User: What is the target?

Model: It is an acyl-CoA thioesterase from Halorubrum trueperi, possibly just one domain of the protein. Each effect described here comes from comparing computer-predicted complexes, so neither structures nor outcomes are measured.

User: Here are the sequences, numbered sequentially along each chain rather than by an antibody scheme.

Target: MSAGMAEPVELFGAYPNTVVMSYEYNWKIRFDDIDRAGVLFYPELFRASHRAVEDYMEDIGFQFGEIVEEGWGMPVVHAEAEYHIPLRYGDLVRIEVTADPGETSVHFDVIGYTDNDEVAFEVGETHVTVDMETFETIEVPPELQEALAE

Starting nanobody: QVQLVESGGGSVQAGGSLRLSCAASGNISRIFVFGWFRQAPGKEREGVAALFLAGGSAYYADSVKGRFTVSLDNAKNTVYLQMNSLKPEDTALYYCAAQEPDDEDGRKYPPKFQYWGQGTQVTVSA

Predicted structure:
């Protein structure tokens, strides 16, 4: 309710969520997403979030199934969620995905917004890049680093 | 402080099956991957299978795909390698291995497996 205070314009990077590509995914909550109490069944959040990450990766040219044929993979090694607003049948959720690549891992932030632009949930999903012969972690391929920076 | 103890090795005829076990103990809450490796005489150690715990993804060497399955029993903290349709070239010393992140926040993922078992011998006769 902030009251007449204008939201800071992102001048000069003062509030940097920098110029980061985000991928938008729209999700309507349906009967098979909810539990008997009429609210989103919590594992469905992870499923929807992972689908959004997969779609983002495909959009930038890195389909998960094809990566393995190139000799490396991106298994999930950590996932976490924060639930802020209960979601119910028929709710419309705008999901935004952003990526933060490290040296041997990529962290994806998946934020779900209500139609009032309130944050309903936040999911973090961390993938490591691995060599398919040794199963050891490897540096994120330069072409993926470049794609995630655009 | 992770200890890994393999068991279940032995001798079997070609076409047979074995199940290897790897009992994990100690401070295992930070482990993100378990791996099975093998080393035949005169050869370098090679990866056989890996199980990444958060997503449940299992990866396999091409030479064992469709024949071997890796799995975890959380109640027993035990990783299994089910080996079916065994071939003489599967003869090797099999090792269980595990890896955890480098620091407390869990954001650094080292390239090398850190914890290793003693190995269990598998011998497949023609």
């Amino acid at each position: 309710m902030s009251a007449g205070m204008a939201e800071p314009v992102e001048l000069f990077g003062a509030y940097p969520n920098t110029v980061v590509m985000s991928y938008e995914y729209n999700w309507k909550i349906r009967f098979d997403d909810i539990d008997r109490a009429g609210v989103l069944f919590y594992p469905e959040l992870f499923r929807a979030s992972h689908r959004a990450v997969e779609d983002y990766m495909e959009d930038i040219g890195f389909q998960f199934g094809e990566i393995v044929e190139e000799g490396w993979g991106m298994p999930v090694v950590h996932a976490e969620a924060e639930y802020h607003i209960p979601l119910r049948y028929g709710d419309l959720v705008r999901i935004e995905v952003t990526a933060d690549p490290g040296e041997t891992s990529v962290h994806f932030d998946v934020i779900g917004y209500t139609d009032n632009d309130e944050v309903a949930f936040e999911v973090g999903e961390t993938h490591v890049t691995v060599d398919m012969e040794t199963f050891e972690t490897i540096e994120v391929p330069p072409e993926l680093q470049e794609a995630l920076a655009e | 402080q992770v200890q890994l103890v393999e068991s279940g090795g032995g001798s079997v005829q070609a076409g047979g099956s074995l199940r290897l076990s790897c009992a994990a103990s100690g401070n295992i809450s930070r482990i993100f991957v378990f791996g099975w490796f093998r080393q035949a005489p005169g050869k370098e150690r090679e990866g056989v299978a890996a199980l990444f715990l958060a997503g449940g993804s299992a990866y396999y060497a091409d030479s064992v795909k469709g024949r071997f399955t890796v799995s975890l029993d959380n109640a027993k903290n035990t990783v299994y390698l089910q080996m079916n349709s065994l071939k003489p070239e599967d003869t090797a010393l099999y090792y269980c291995a595990a890896q955890e992140p480098d620091d407390e926040d869990g954001r650094k993922y080292p390239p090398k497996f850190q914890y290793w078992g003693q190995g269990t011998q598998v011998t497949v006769s023609a």

Where is the site?

Model: It spans target strand residues including V77, T126 and V128, and loop residues including P75, V76, V130 and M132 through T137. The nanobody approaches with F32 in CDR1, A50, F52, A54 and Y59 in CDR2, and Y109, P110, K112 and F113 in CDR3. Each step edits the current lead, initially this starting nanobody.

User: If the Y109F, F113D variant were made, would it lose grip on the target?

Model: Yes, its predicted grip loosens sharply. Y109 normally rests against target V77, T126 and V128, and F113 against target F135 and E136. The variant has no reliable pose. Aspartate beside a hydrophobic ring and another acid seems a poor match, though the lost tyrosine hydroxyl could also matter.

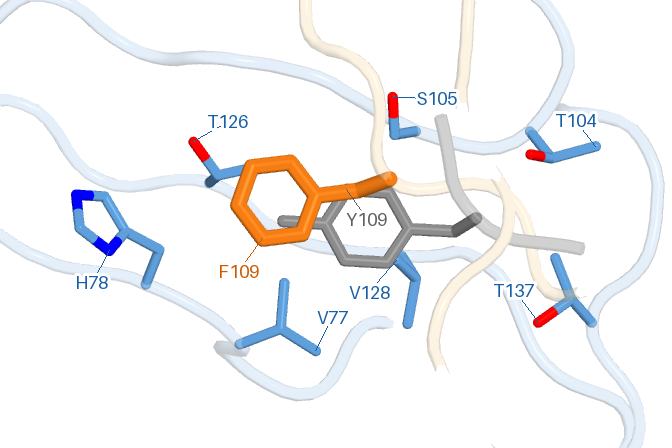
Y109F near target V77, T126 and V128, with the old side chain gray, the new one orange and target residues blue. In every panel, a dashed line is a polar contact in that particular model; the text goes by what most predictions agree on, which may be fewer bonds.

User: Is G55N with P101A likely to gain or lose affinity?

Model: It is likely to gain affinity. Glycine only grazes target V76, whereas asparagine has a side chain to lay against it. Position 101 in CDR3 has no lasting contact either way. Meanwhile, Y59 loses target V130 and Y109 loses target T126. The added packing may help, but neither edit can take sole credit. Both enter the current lead.

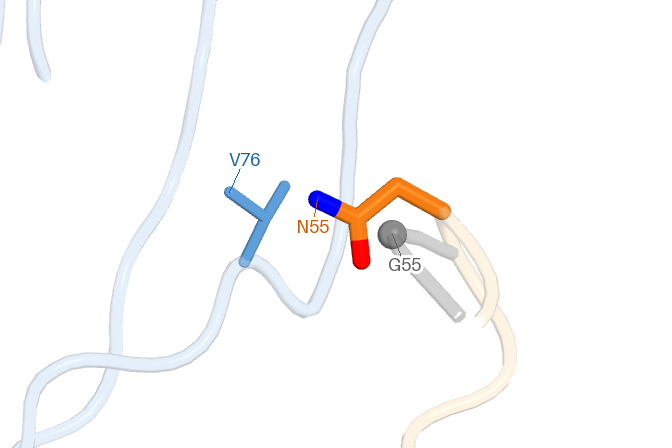
G55N beside target V76.

User: Is Y59K with K112R favourable or unfavourable for binding?

Model: Strongly unfavourable, in the prediction. Y59 covers target P75, M132 and F135, while K112 only brushes target E136 in this lead. No dependable pose emerges. Lysine plausibly suits that nonpolar patch less than a flat ring does.

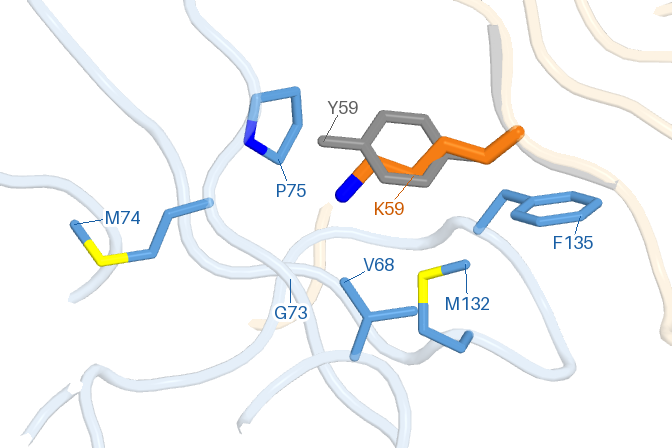
Y59K overlaid on the earlier design's pose, near target P75, M132 and F135.

User: F52L with N55V: good idea or bad idea for binding?

Model: Bad idea; predicted binding drops steeply. F52 sits against target P75, V77 and V130, and N55 against target V76. Both replacements are hydrophobic, yet the variant cannot be placed confidently, which suggests that shape matters as well as greasiness.

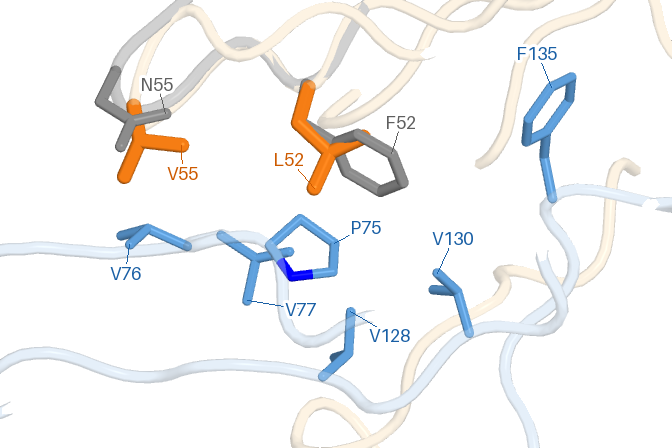
F52L and N55V overlaid on the earlier design's pose, near target P75, V76, V77 and V130.

User: Is binding gained or reduced with F32N and F52I?

Model: Greatly reduced, by prediction, with no convincing pose. Both phenylalanines touch target V77, so the pair removes two rings from one hydrophobic spot. Small, polar asparagine and branched isoleucine probably cannot cover the same surface.

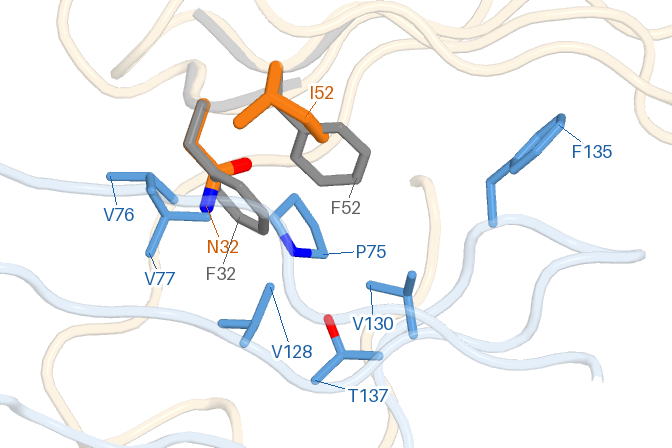
F32N and F52I overlaid on the earlier design's pose, around target P75, V77 and V130.

User: How should F52L with P110L rank against the current lead?

Model: Far below it in predicted binding, and the pose is uncertain. Leucine again replaces the ring lying on target P75, V77 and V130. P110 hardly reaches target T137, but proline may hold CDR3 in shape, so either edit could be responsible.

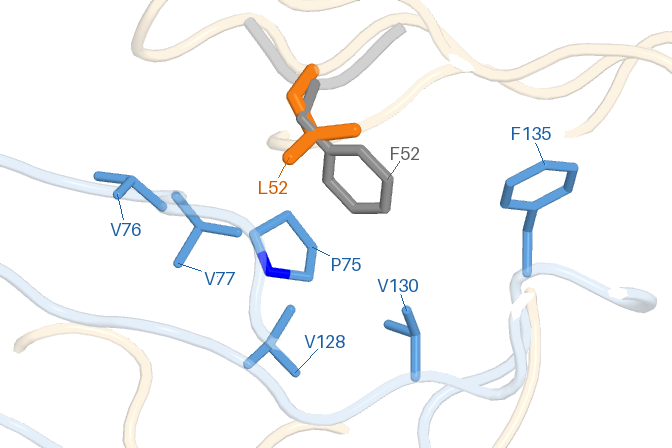
F52L near target P75, V77 and V130.

User: Would A54M with R107A lose grip on the target?

Model: Yes, the modelled grip loosens greatly. Methionine keeps alanine's contacts with target V76 and V77 and extends to target H78 and A79. In CDR3, R107A removes a faint contact with target S105. The contacts alone don't explain the drop, and a longer reach is no guarantee of a better fit.

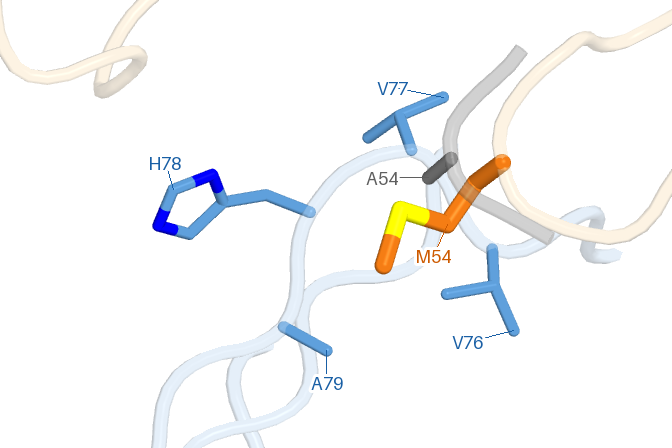
A54M beside target V76, V77, H78 and A79.

User: Would you expect F52I with F113H to gain or lose affinity?

Model: It is likely to lose a great deal, and no trustworthy pose remains. The edits weaken two separate hydrophobic contacts at once, presumably: isoleucine offers no flat face to target P75 and V130, and histidine is smaller and more polar than the phenylalanine beside target F135.

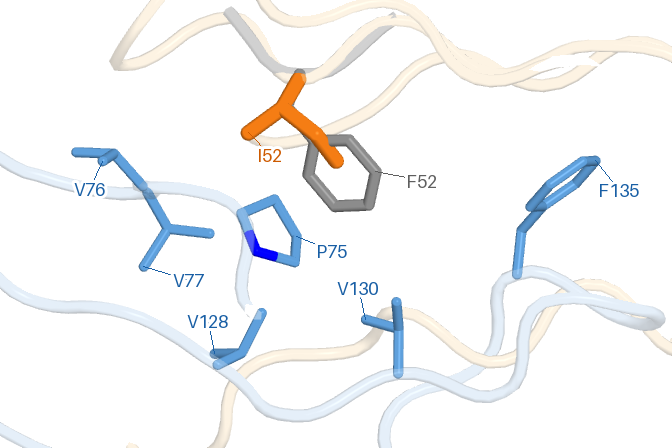
F52I overlaid on the earlier design's pose, near target P75, V77 and V130.

User: Are F52Y and F113I together favourable or unfavourable?

Model: Unfavourable for predicted binding. Tyrosine keeps target P75 and V77 but loses V130, and isoleucine gives up F113's hold on target F135 and E136. A new backbone hydrogen bond from Y109 to target T104 does not make up the difference. Keeping a ring at 52 may be why this variant retains a pose.

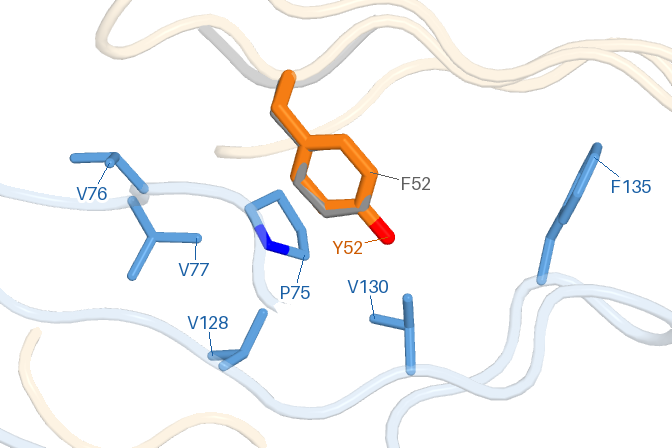
F52Y near target P75, V77 and V130.

User: Y59W with K112R: good idea or bad?

Model: Bad idea; computed binding falls a long way, leaving no reliable pose. Tryptophan is aromatic, but may be too bulky for tyrosine's place among target P75, M132 and F135. The arginine, replacing a lysine near target E136, could contribute too.

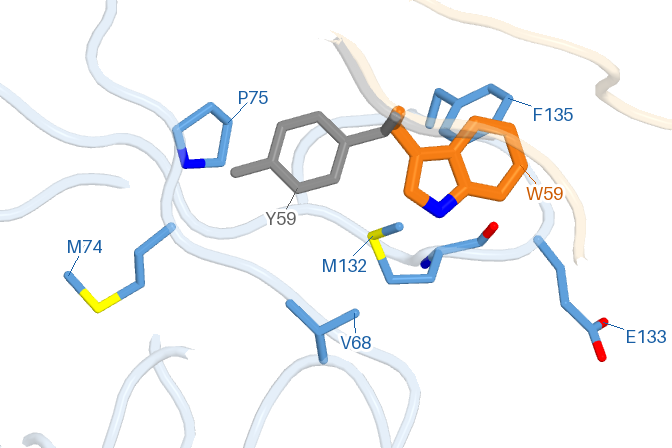
Y59W overlaid on the earlier design's pose, near target P75, M132 and F135.

User: Is binding gained or reduced with F32Y and Q99A?

Model: Neither; it is predicted to stay about the same. Tyrosine lies on target V77 just as phenylalanine does. In CDR3, alanine gives up only Q99's glancing contacts with target F135, E136 and T137. Both edits appear tolerated, but the current lead stays.

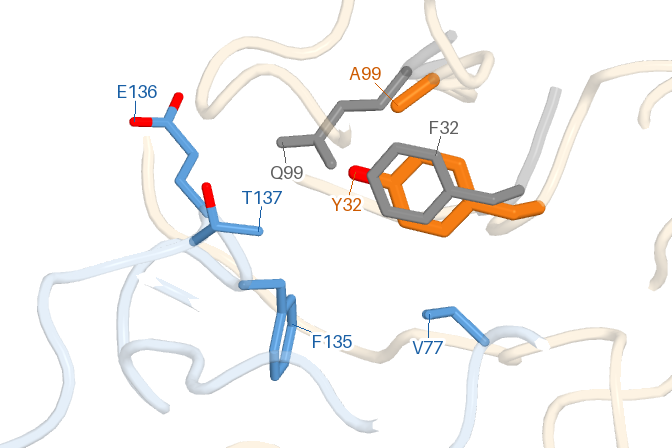
F32Y and Q99A near target V77 and F135 through T137.

User: Where does Y59H with K112R rank against the current lead?

Model: Below it in predicted binding. Histidine holds target M132 and F135 but loses P75, while arginine only skims target E136, as lysine does. The Y59K and Y59W pairs share K112R and fare much worse, so a small ring seems the closest of these substitutes for tyrosine.

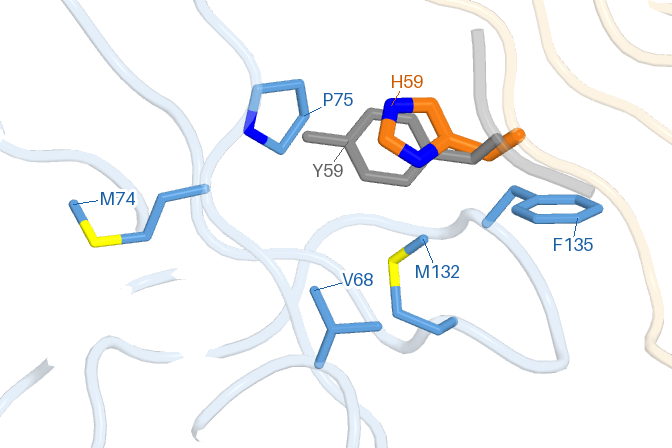
Y59H near target P75, M132 and F135.

User: With Y59W and P110Y, would the grip loosen?

Model: Yes, markedly, in the model. Tryptophan keeps target P75 and M132 and reaches V68 and G73, but loses F135. Y110 makes a backbone hydrogen bond to target T137, which proline scarcely touches, and R107 gains a hydrogen bond to the backbone of target P101. N55, however, leaves target V76. The larger ring may shift the fit at a cost that new bonds cannot repay.

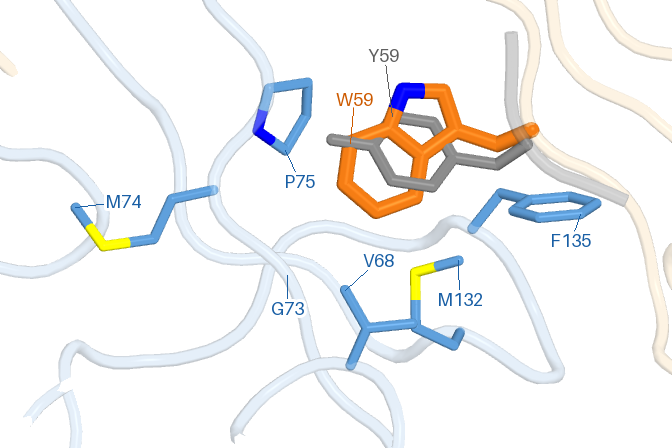
Y59W near target V68, G73, P75, M132 and F135.

User: Is F32Y with F113L likely to gain or lose affinity?

Model: It is likely to lose affinity. Y32 keeps target V77, but leucine trades F113's packing on target F135 and E136 for a light touch on T134. The nanobody's framework residue F37 now meets target F135, without rescuing the result. Since F32Y looks harmless alongside Q99A, F113L is the likelier cause.

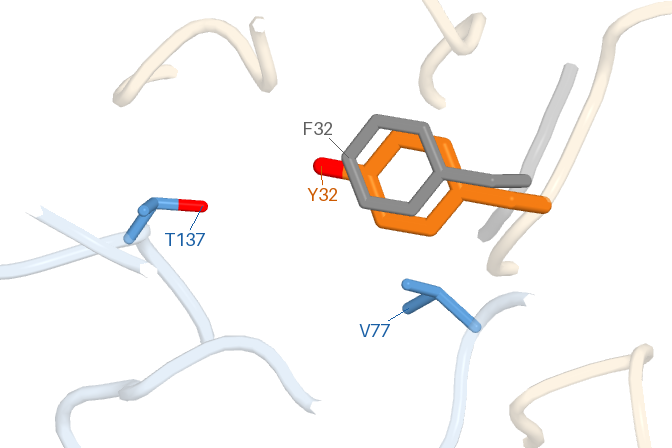
F32Y near target V77 and T137.

User: Is L53P with N55G favourable or unfavourable?

Model: Favourable for predicted binding. Position 53 makes no sustained contact before or after, and the restored glycine merely grazes target V76, where asparagine packs. Elsewhere, F32 gains target T137, Y59 regains target V130 and Y109 regains target T126. Rigid proline and flexible glycine may together shape CDR2 so that these rings seat better. This becomes the current lead, keeping P101A.

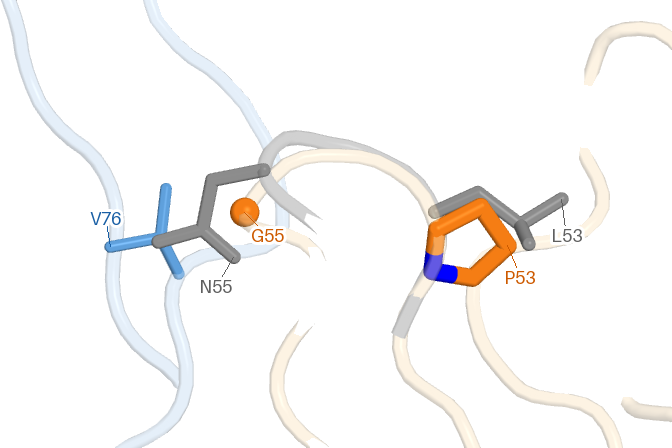
L53P and N55G near target V76.

User: A54Y with P111L: good idea or bad?

Model: Bad idea; predicted binding plunges and the pose becomes uncertain. In this lead, A54 lies against target V77 and P111 against target T137. As with methionine, a large residue at 54 may disturb a close fit, though losing the CDR3 proline could matter as much.

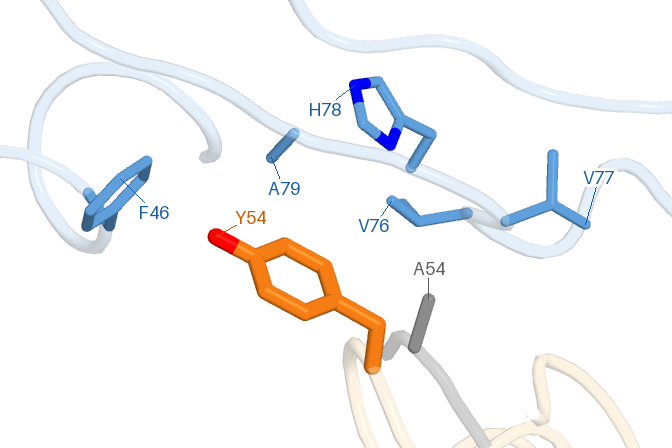
A54Y near target V76, V77, H78 and A79.

User: Is binding gained or reduced with Y59D and R107K?

Model: Heavily reduced, according to the model, with no credible pose. Y59 now spans target P75, V130, M132 and F135, a nonpolar surface ill suited to a short acid. R107 forms a salt bridge with target D100 in this lead; lysine keeps the charge but changes its reach and geometry.

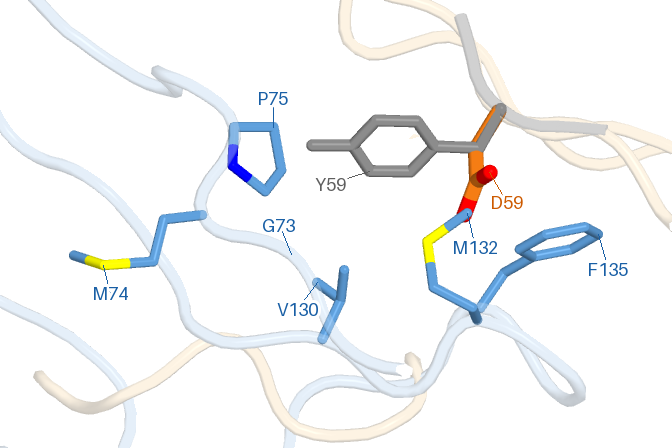
Y59D overlaid on the earlier design's pose, near target P75, V130, M132 and F135.

User: How should F52M with Y109V rank against the current lead?

Model: Far below it in predicted binding, without a secure pose. F52 covers target P75 and V130. Y109 covers target V77, S105, T126 and V128, and its backbone hydrogen bonds to T137. Flexible methionine and short valine probably cannot replace those broad rings.

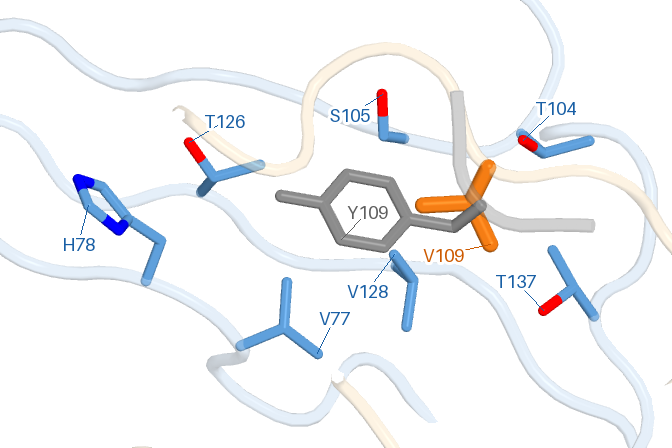
Y109V near target V77, S105, T126 and V128.

User: Which design comes out best overall?

Model: The lead carrying L53P and P101A, with position 55 back to glycine. Its predicted binding is far better than the start's, with moderate confidence in the interface. Neither changed residue has a steady target contact, so any benefit is probably indirect, through loop shape.

Final nanobody: QVQLVESGGGSVQAGGSLRLSCAASGNISRIFVFGWFRQAPGKEREGVAALFPAGGSAYYADSVKGRFTVSLDNAKNTVYLQMNSLKPEDTALYYCAAQEADDEDGRKYPPKFQYWGQGTQVTVSA

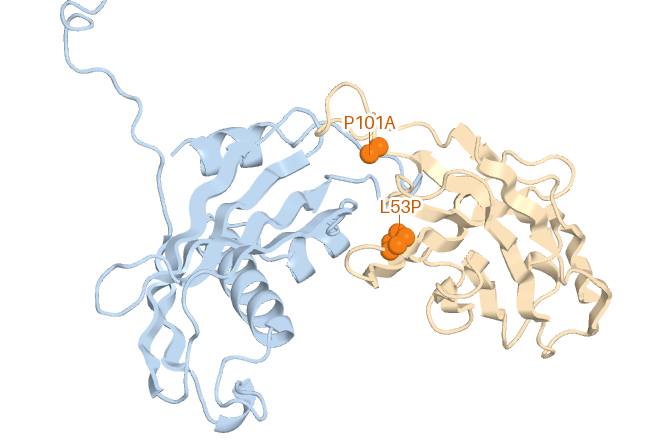
The final complex, with the target pale blue, the nanobody pale orange and side chains that differ from the start as orange spheres.

User: So what does this target want from a binder?

Model: The predictions favour aromatic rings fitted to its largely hydrophobic surface: F52 on target P75 and V130, Y59 on target P75, V130, M132 and F135, Y109 on target V77, T126 and V128, and F113 on target F135. Position 32 appears to accept phenylalanine or tyrosine against target V77. Small A50 and A54 fit against target F135 and V77 respectively, and P111 meets target T137. R107 and K112 supply positive charges for target D100 and E136.

The predictions also favour tuning the loops around those rings. They disfavour swapping the rings for aliphatic or charged side chains, enlarging 54 or 59, and replacing the prolines at 110 and 111. Because the edits come in pairs, each individual preference remains an inference.